Engineer: How does an antibody grip a surface where acidic and basic side chains crowd around a few hydrophobic ones? Burying a charge costs energy unless a partner replaces the water it loses. That is the problem on this largely helical site of a DUF551 domain-containing protein from Salmonella enterica.

The target sequence is: MQEARYDTKAVRDVIAERLRQQSVEGWTPEHDDAYDGGELAGAAVCYARHVSARGWVYAENPAAYQDEDVPGDWPWAEEWWKPTSPCRDLEKAGALILAEMERINRVTGAGEGGTVVGEVSRG

The starting antibody Fv is: VH: QVQLVQSGAEVKKPGASVKVSCKASGYKSTQYYMHWVRQAPGQGLEWMGYIRLKNGVTKYNEKFRGKATMTSDTSASTAYMELSSLRSDDTAVYYCARSIPLDYSFEYWGQGTTVTVSS VL: DIVMTQSPSTLSASVGDRVTITCKASQDVYHYVAWYQQKPGKAPKLLISNADNLESGVPSRFSGSGSGTEFTLTISSLQPDDFATYFCQQDLYVPFTFGQGTKLEIK

The predicted pose of the binder on its target:
């Protein structure tokens, strides 16, 4: 059953970011499948937690929000950590969550719309 | 501090080639993207493409595919751009600039390399 | 390719003036617009990212706004250091594209 369309600015922004990850970053299914240690979800957690803990600072002092140290559980190179604003950071987090959900769906064979390779990975 | 240092100015004849370098310092890893941006005399800015330092993967503005070839030396933290079959309208300043994944605004730029093509 | 069209191409203004520069994208680029300042012989300097995020170290008289296809850079009270050329850039779709530039000159 097809879900009813939900089309708000927040939804459009997260979808645009997810598409940009694929088209500009080259985050193909093969690339994302290599993150099988929870890296996509972990990075999303870091951004969402930053907004939860420090988002209130942004309106008065954007630099104080932006200058926070890399979280200890950040999964990637330090240079990838770049908080800018609460909405932008949640947009990144949302797109990372989508990437991880899509990766999980491929592993379980539950994905939509794509051609599934018929070969079974043993390992 | 993060710093991008480009190779020096070049004067070339039509038909020659030139290889411009961009060395990054102040970074702890190679997980960043080096972009190349061209500016002809008195003109605006044109994005030429990027290369990922870690693995050499490139993405080109198709306008420059075949004219520009981007490569990297990960161990030296250096990106290169070679321009082939130079013509007088390749005369420009060529900048390198850095981005990180997902954030393609260019906070750090090289000083620019002037390439002059004249007979 | 996304065309970024700036207006005006040249702007003459006096110190203290409020200045606005506009940038129109040929299609929806959401908030994926940056603004750069360039002085003669220098590399561009990033002022604004993500349409409205003021970069660290940039004076608060600069601001950005807009989404979708129309974007604005505003200087609330022009200072002598602000006479330069300004470029918008979209970074949603490859190839990333710049506007043609707006030269801000002293009146």
């Amino acid at each position: 059953m097809q879900e009813a369309r939900y089309d708000t600015k927040a939804v459009r922004d997260v979808i645009a970011e997810r598409l940009r990850q694929q088209s500009v970053e080259g985050w193909t299914p093969e690339h994302d499948d290599a993150y099988d240690g929870g890296e996509l979800a972990g990075a999303a957690v870091c951004y969402a937690r930053h907004v939860s803990a420090r988002g209130w600072v942004y309106a008065e002092n954007p630099a104080a929000y932006q200058d926070e140290d890399v979280p200890g559980d950040w999964p990637w190179a330090e240079e990838w950590w770049k908080p800018t604003s609460p909405c932008r950071d949640l947009e990144k987090a949302g797109a990372l969550i989508l990437a991880e959900m899509e990766r999980i769906n491929r592993v379980t064979g539950a994905g939509e719309g794509g051609t599934v390779v018929g070969e079974v990975s043993r390992g | 501090q993060v710093q991008l240092v480009q190779s020096g100015a070049e004067v070339k004849k039509p038909g020659a080639s030139v290889k411009v370098s961009c060395k990054a310092s102040g970074y702890k890893s190679t997980q960043y993207y080096m972009h190349w941006v061209r500016q002809a005399p008195g003109q605006g800015l044109e994005w030429m493409g990027y290369i990922r330092l870690k693995n050499g993967v490139t993405k080109y503005n198709e306008k420059f595919r075949g004219k520009a070839t981007m490569t990297s030396d990960t161990s030296a933290s250096t990106a290169y751009m070679e321009l082939s079959s130079l013509r007088s309208d390749d005369t420009a300043v060529y900048y390198c600039a850095r981005s990180i994944p997902l954030d393609y605004s260019f906070e750090y730029w090289g000083q620019g390399t002037t390439v002059t093509v004249s007979s | 390719d996304i065309v970024m069209t700036q207006s005006p191409s040249t702007l003459s203004a006096s110190v203290g003036d409020r200045v606005t520069i506009t940038c129109k994208a040929s299609q929806d680029v959401y908030h994926y617009v940056a603004w750069y300042q360039q002085k003669p012989g220098k590399a561009p300097k990033l002022l604004i990212s993500n349409a409205d995020n003021l970069e660290s170290g940039v004076p608060s008289r600069f601001s950005g706004s807009g989404s979708g296809t129309e974007f604005t850079l505003t200087i609330s009270s022009l200072q002598p250091d602000d006479f330069a050329t300004y470029f918008c850039q979209q970074d949603l779709y490859v190839p990333f594209t710049f506007g043609q530039g707006t030269k801000l000159e002293i009146k």

Analyst: All structures and effects here come from computation, with no experimental measurement. Antibody residues carry HC or LC for heavy or light chain, and unprefixed residues belong to the target. Numbering runs sequentially along each chain. Each variant is made from, and compared with, the best design so far, the incumbent.

Engineer: Take HC P101R with HC D103E, in CDR-H3. The proline rests against W80, while the aspartate touches K82 and forms salt bridges with R88 and K92. What happens?

Analyst: The pair is strongly disfavored by the calculation, and no reliable binding pose emerges. Arginine adds bulk and charge, and glutamate pushes its carboxylate farther out. Either could spoil the fit.

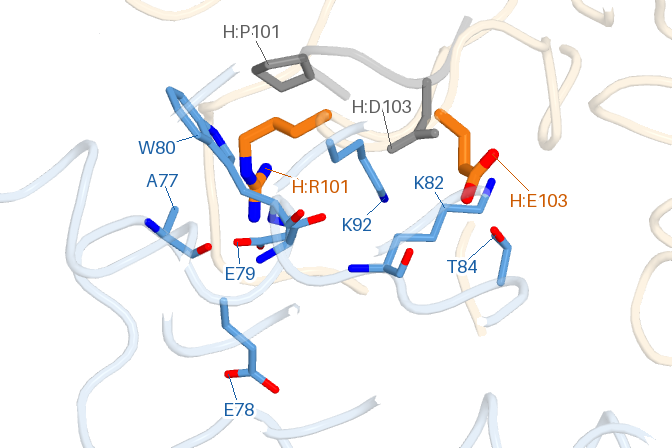
HC P101R and HC D103E are overlaid on the earlier pose near W80, K82 and K92, with old side chains gray, new ones orange and target residues blue. Throughout, dashed lines are the polar contacts of just the one model drawn; the text follows the consensus of the predictions, so the two can differ.

Engineer: What about HC I100H? The isoleucine lies against E79, W80 and K82.

Analyst: That variant is predicted to bind far more weakly, and cannot be placed with confidence. A flat, polar ring is probably a poor substitute for a branched hydrocarbon beside W80.

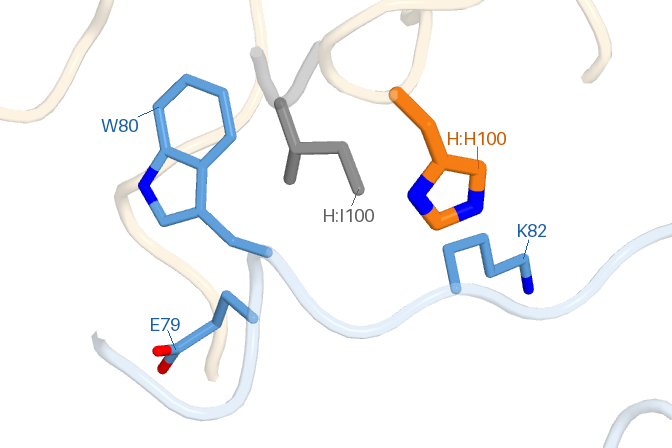
HC I100H is shown with E79, W80 and K82.

Engineer: Next comes LC N53H with LC L92F. The asparagine hydrogen-bonds to Q66 and touches T84, and the leucine leans on R20.

Analyst: Together they are expected to enhance affinity, and both enter the incumbent. LC H53 keeps the old contacts, lies against Y58, and adds hydrogen bonds to Y58 and the T84 backbone. LC F92 covers A16 as well as R20, though LC Y30 loses R12. The larger rings plausibly reach more surface, but their contributions cannot be separated.

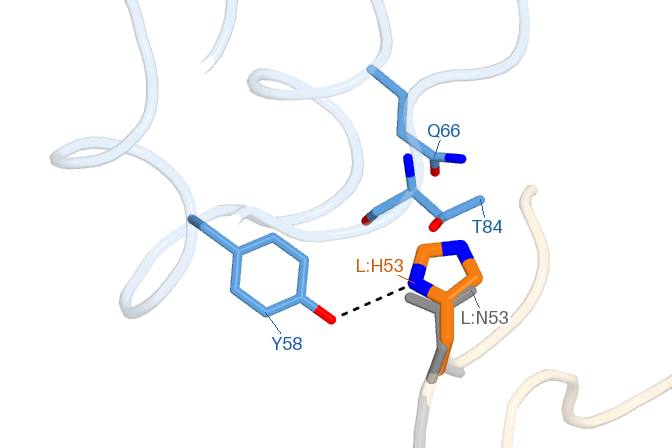
LC N53H appears with Y58, Q66 and T84.

Engineer: And HC S105Y with LC N50D? The serine has no steady target contact, and the asparagine sits against R88.

Analyst: Predicted binding is much weaker. HC Y105 only grazes K82 and T84, while LC D50 stays against R88 and hydrogen-bonds to T84. LC Y32 gains hydrogen bonds to R88 and E91, and HC Y50 loses its bond to the V24 backbone. These contacts do not explain so large a drop.

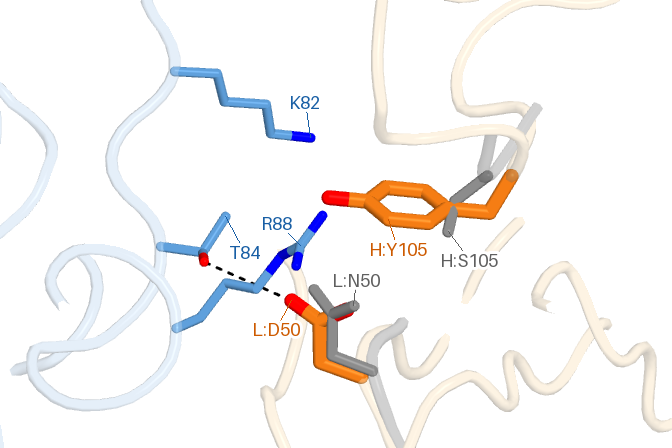
HC S105Y and LC N50D are drawn with K82, T84 and R88.

Engineer: Consider HC Q31L with HC P101L. Both original residues touch W80, and the glutamine also meets A77 and makes a backbone hydrogen bond to W80.

Analyst: The calculation disfavors this heavily and yields no trustworthy pose. Losing glutamine's polar amide could matter, as could losing proline's restraint on the loop, but this pair cannot tell us which.

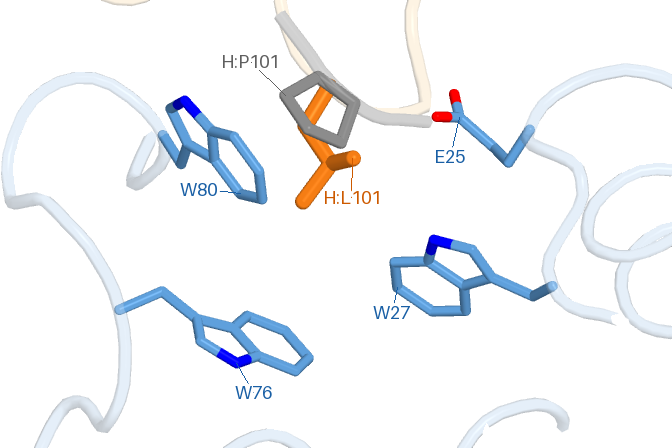
HC P101L is shown with E25, W27, W76 and W80.

Engineer: How does LC Y30M fare? In the incumbent, this CDR-L1 tyrosine contacts A16.

Analyst: It is expected to reduce affinity sharply, and the binding geometry becomes uncertain. Flexible methionine may be unable to replace a broad, rigid ring against the target helix.

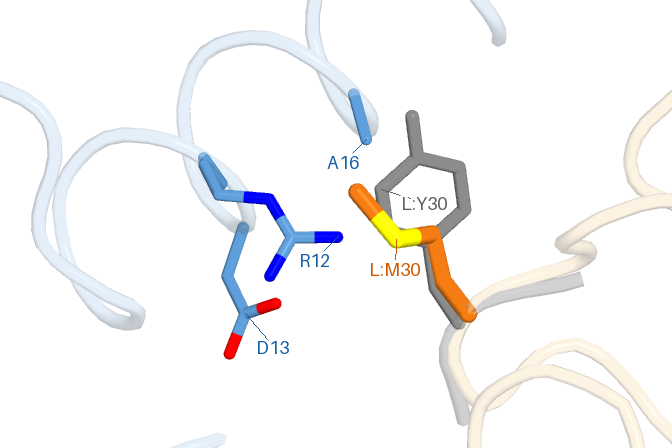
LC Y30M appears with R12, D13 and A16.

Engineer: What does HC P101L do alone, replacing the proline against W80?

Analyst: It is predicted to bind more weakly. Leucine keeps W80 and reaches E25, W27 and W76, while LC H31 and LC Y32 gain packing with D13 and E17, respectively. However, the hydrogen bonds from HC K28 to E79 and HC R52 to E25 disappear, and HC L102 loses W27. The added bulk may displace its neighbors. The penalty is smaller than with HC Q31L included, suggesting that mutation adds a cost in the pair.

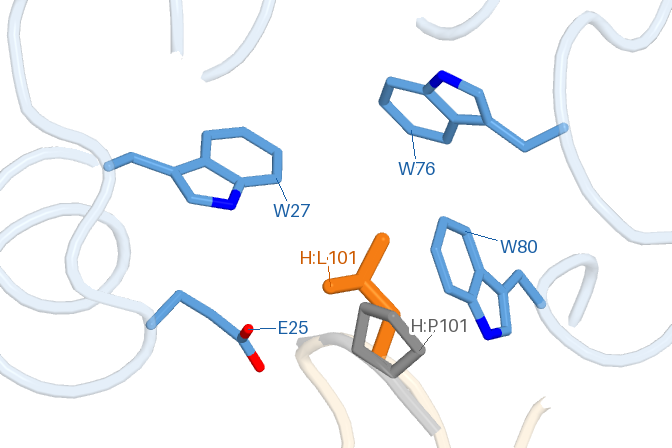
HC P101L is drawn among E25, W27, W76 and W80.

Engineer: And HC P101V, with a smaller side chain than leucine at that W80 contact?

Analyst: Valine is also disfavored by the calculation. It touches E25, W27 and W80, but HC K28 again loses its backbone hydrogen bond to E79. Both replacements touch more of the target than proline does, so proline's value probably lies in shaping the loop.

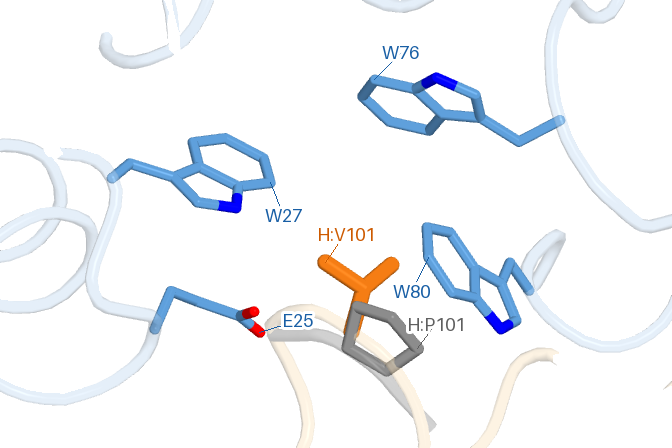
HC P101V is shown with E25, W27, W76 and W80.

Engineer: Take HC I100T, at the isoleucine that meets E79, W80 and K82.

Analyst: Expected affinity falls steeply, with no dependable pose. Threonine keeps the branching but is smaller and polar. Together with the histidine result, this suggests a need for aliphatic bulk here.

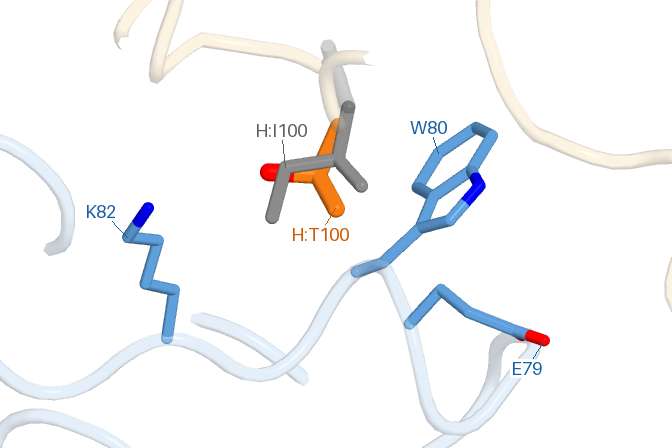
HC I100T appears with E79, W80 and K82.

Engineer: What about LC Y32L with LC F92Y? The tyrosine hydrogen-bonds to E17 and lies against R20, and the phenylalanine covers A16 and R20.

Analyst: This variant is predicted to bind far more weakly, and its placement is unresolved. One mutation removes a ring and its hydroxyl, and the other adds a hydroxyl at a packing contact. Either might disturb the arrangement around R20.

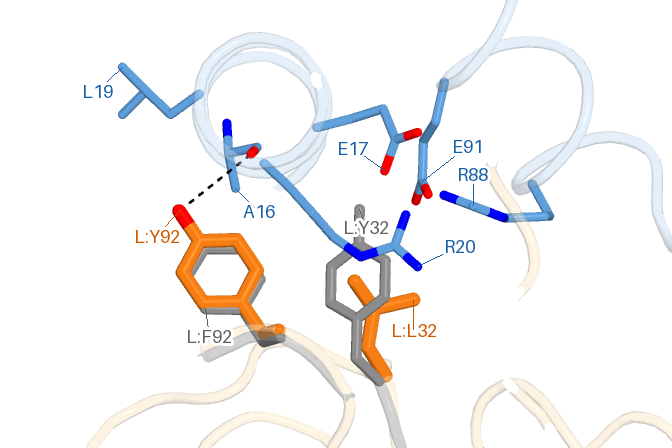
LC Y32L and LC F92Y are drawn with target residues including A16, E17 and R20.

Engineer: How about LC N50D by itself, at the asparagine touching R88?

Analyst: Predicted affinity is essentially unchanged, so the incumbent stays. The aspartate keeps the contact and forms a salt bridge with R88, and LC E55 gains one with K82. The cost of stripping water from these charges may cancel the benefit. The earlier pair's large penalty therefore seems to come from HC S105Y, alone or in combination.

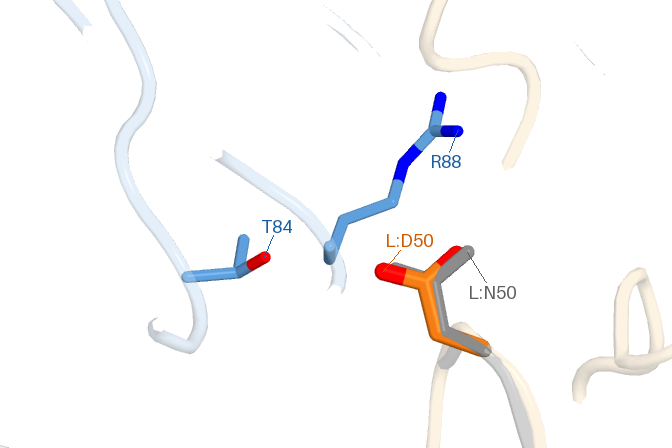
LC N50D is shown with T84 and R88.

Engineer: Consider HC S29H, in CDR-H1. The serine hydrogen-bonds to E79 through both backbone and side chain.

Analyst: It is strongly disfavored by the calculation, which finds no convincing complex. A small hydroxyl can sit close to a carboxylate, where a histidine ring may not fit.

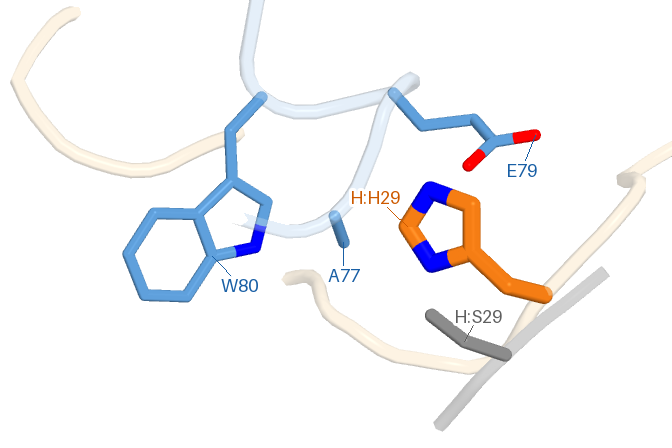
HC S29H appears with A77, E79 and W80.

Engineer: And HC R52F, in CDR-H2? The arginine hydrogen-bonds to the E25 backbone.

Analyst: The variant is predicted to bind more tightly and becomes the incumbent, although the phenylalanine makes no persistent target contact. HC D103 and LC E55 gain salt bridges with K82. HC L102 gains L96 but loses its packing with E25 and its backbone bond to R20, and HC S29 loses its backbone bond to E79. The benefit may be indirect, through loops settling differently, but the contacts offer no clear explanation.

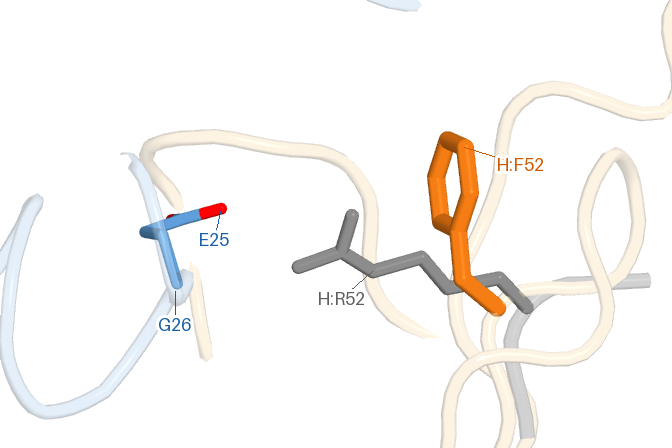
HC R52F is drawn with E25 and G26.

Engineer: What happens with HC Y104L? This CDR-H3 tyrosine lies against R20, V24 and E25, and hydrogen-bonds to E25.

Analyst: The calculation favors it, so it is carried forward. Leucine retains only the packing against E25, so its contacts do not account for the gain. Perhaps a smaller side chain lets the loop seat more comfortably.

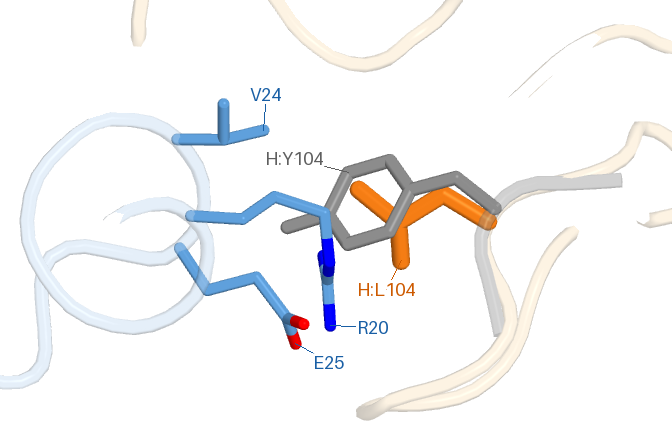
HC Y104L is shown with R20, V24 and E25.

Engineer: Which design comes out best overall?

Analyst: The one carrying HC R52F, HC Y104L, LC N53H and LC L92F. It is predicted to bind far more tightly than the start, with a confidently modelled interface.

Its sequence is: VH: QVQLVQSGAEVKKPGASVKVSCKASGYKSTQYYMHWVRQAPGQGLEWMGYIFLKNGVTKYNEKFRGKATMTSDTSASTAYMELSSLRSDDTAVYYCARSIPLDLSFEYWGQGTTVTVSS VL: DIVMTQSPSTLSASVGDRVTITCKASQDVYHYVAWYQQKPGKAPKLLISNADHLESGVPSRFSGSGSGTEFTLTISSLQPDDFATYFCQQDFYVPFTFGQGTKLEIK

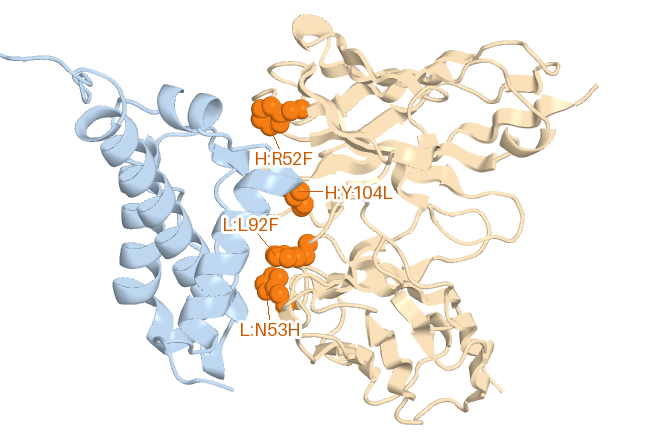
The whole final complex has the target in pale blue, the antibody in pale orange and the side chains that differ from the start as orange spheres.

Engineer: So what does this target want from a binder?

Analyst: The predictions favor a CDR-H3 with aliphatic HC I100 and rigid HC P101 against W80. Beside them, HC L102 packs among Q21, W27, Y47 and K92 while its backbone hydrogen-bonds to R20, E25 and R88, and acidic HC D103 pairs with R88 and K92.

Around that center, the preferred model meets other charges with polar rings: HC Y33 bonds to E25, LC H31 to E91, and LC Y32 to E17 and R88. HC E107 and LC E55 offer acids to K82. The predictions also favor aromatic LC Y30 over A16, LC H53 and LC F92 as a pair, phenylalanine over arginine at HC 52, and leucine over tyrosine at HC 104.

They argue against polar replacements for HC I100, giving up HC P101, methionine at LC 30, histidine at HC 29 and probably a large ring at HC 105. An added contact or salt bridge does not reliably raise predicted affinity here, and keeping the fit around W80 appears to matter more.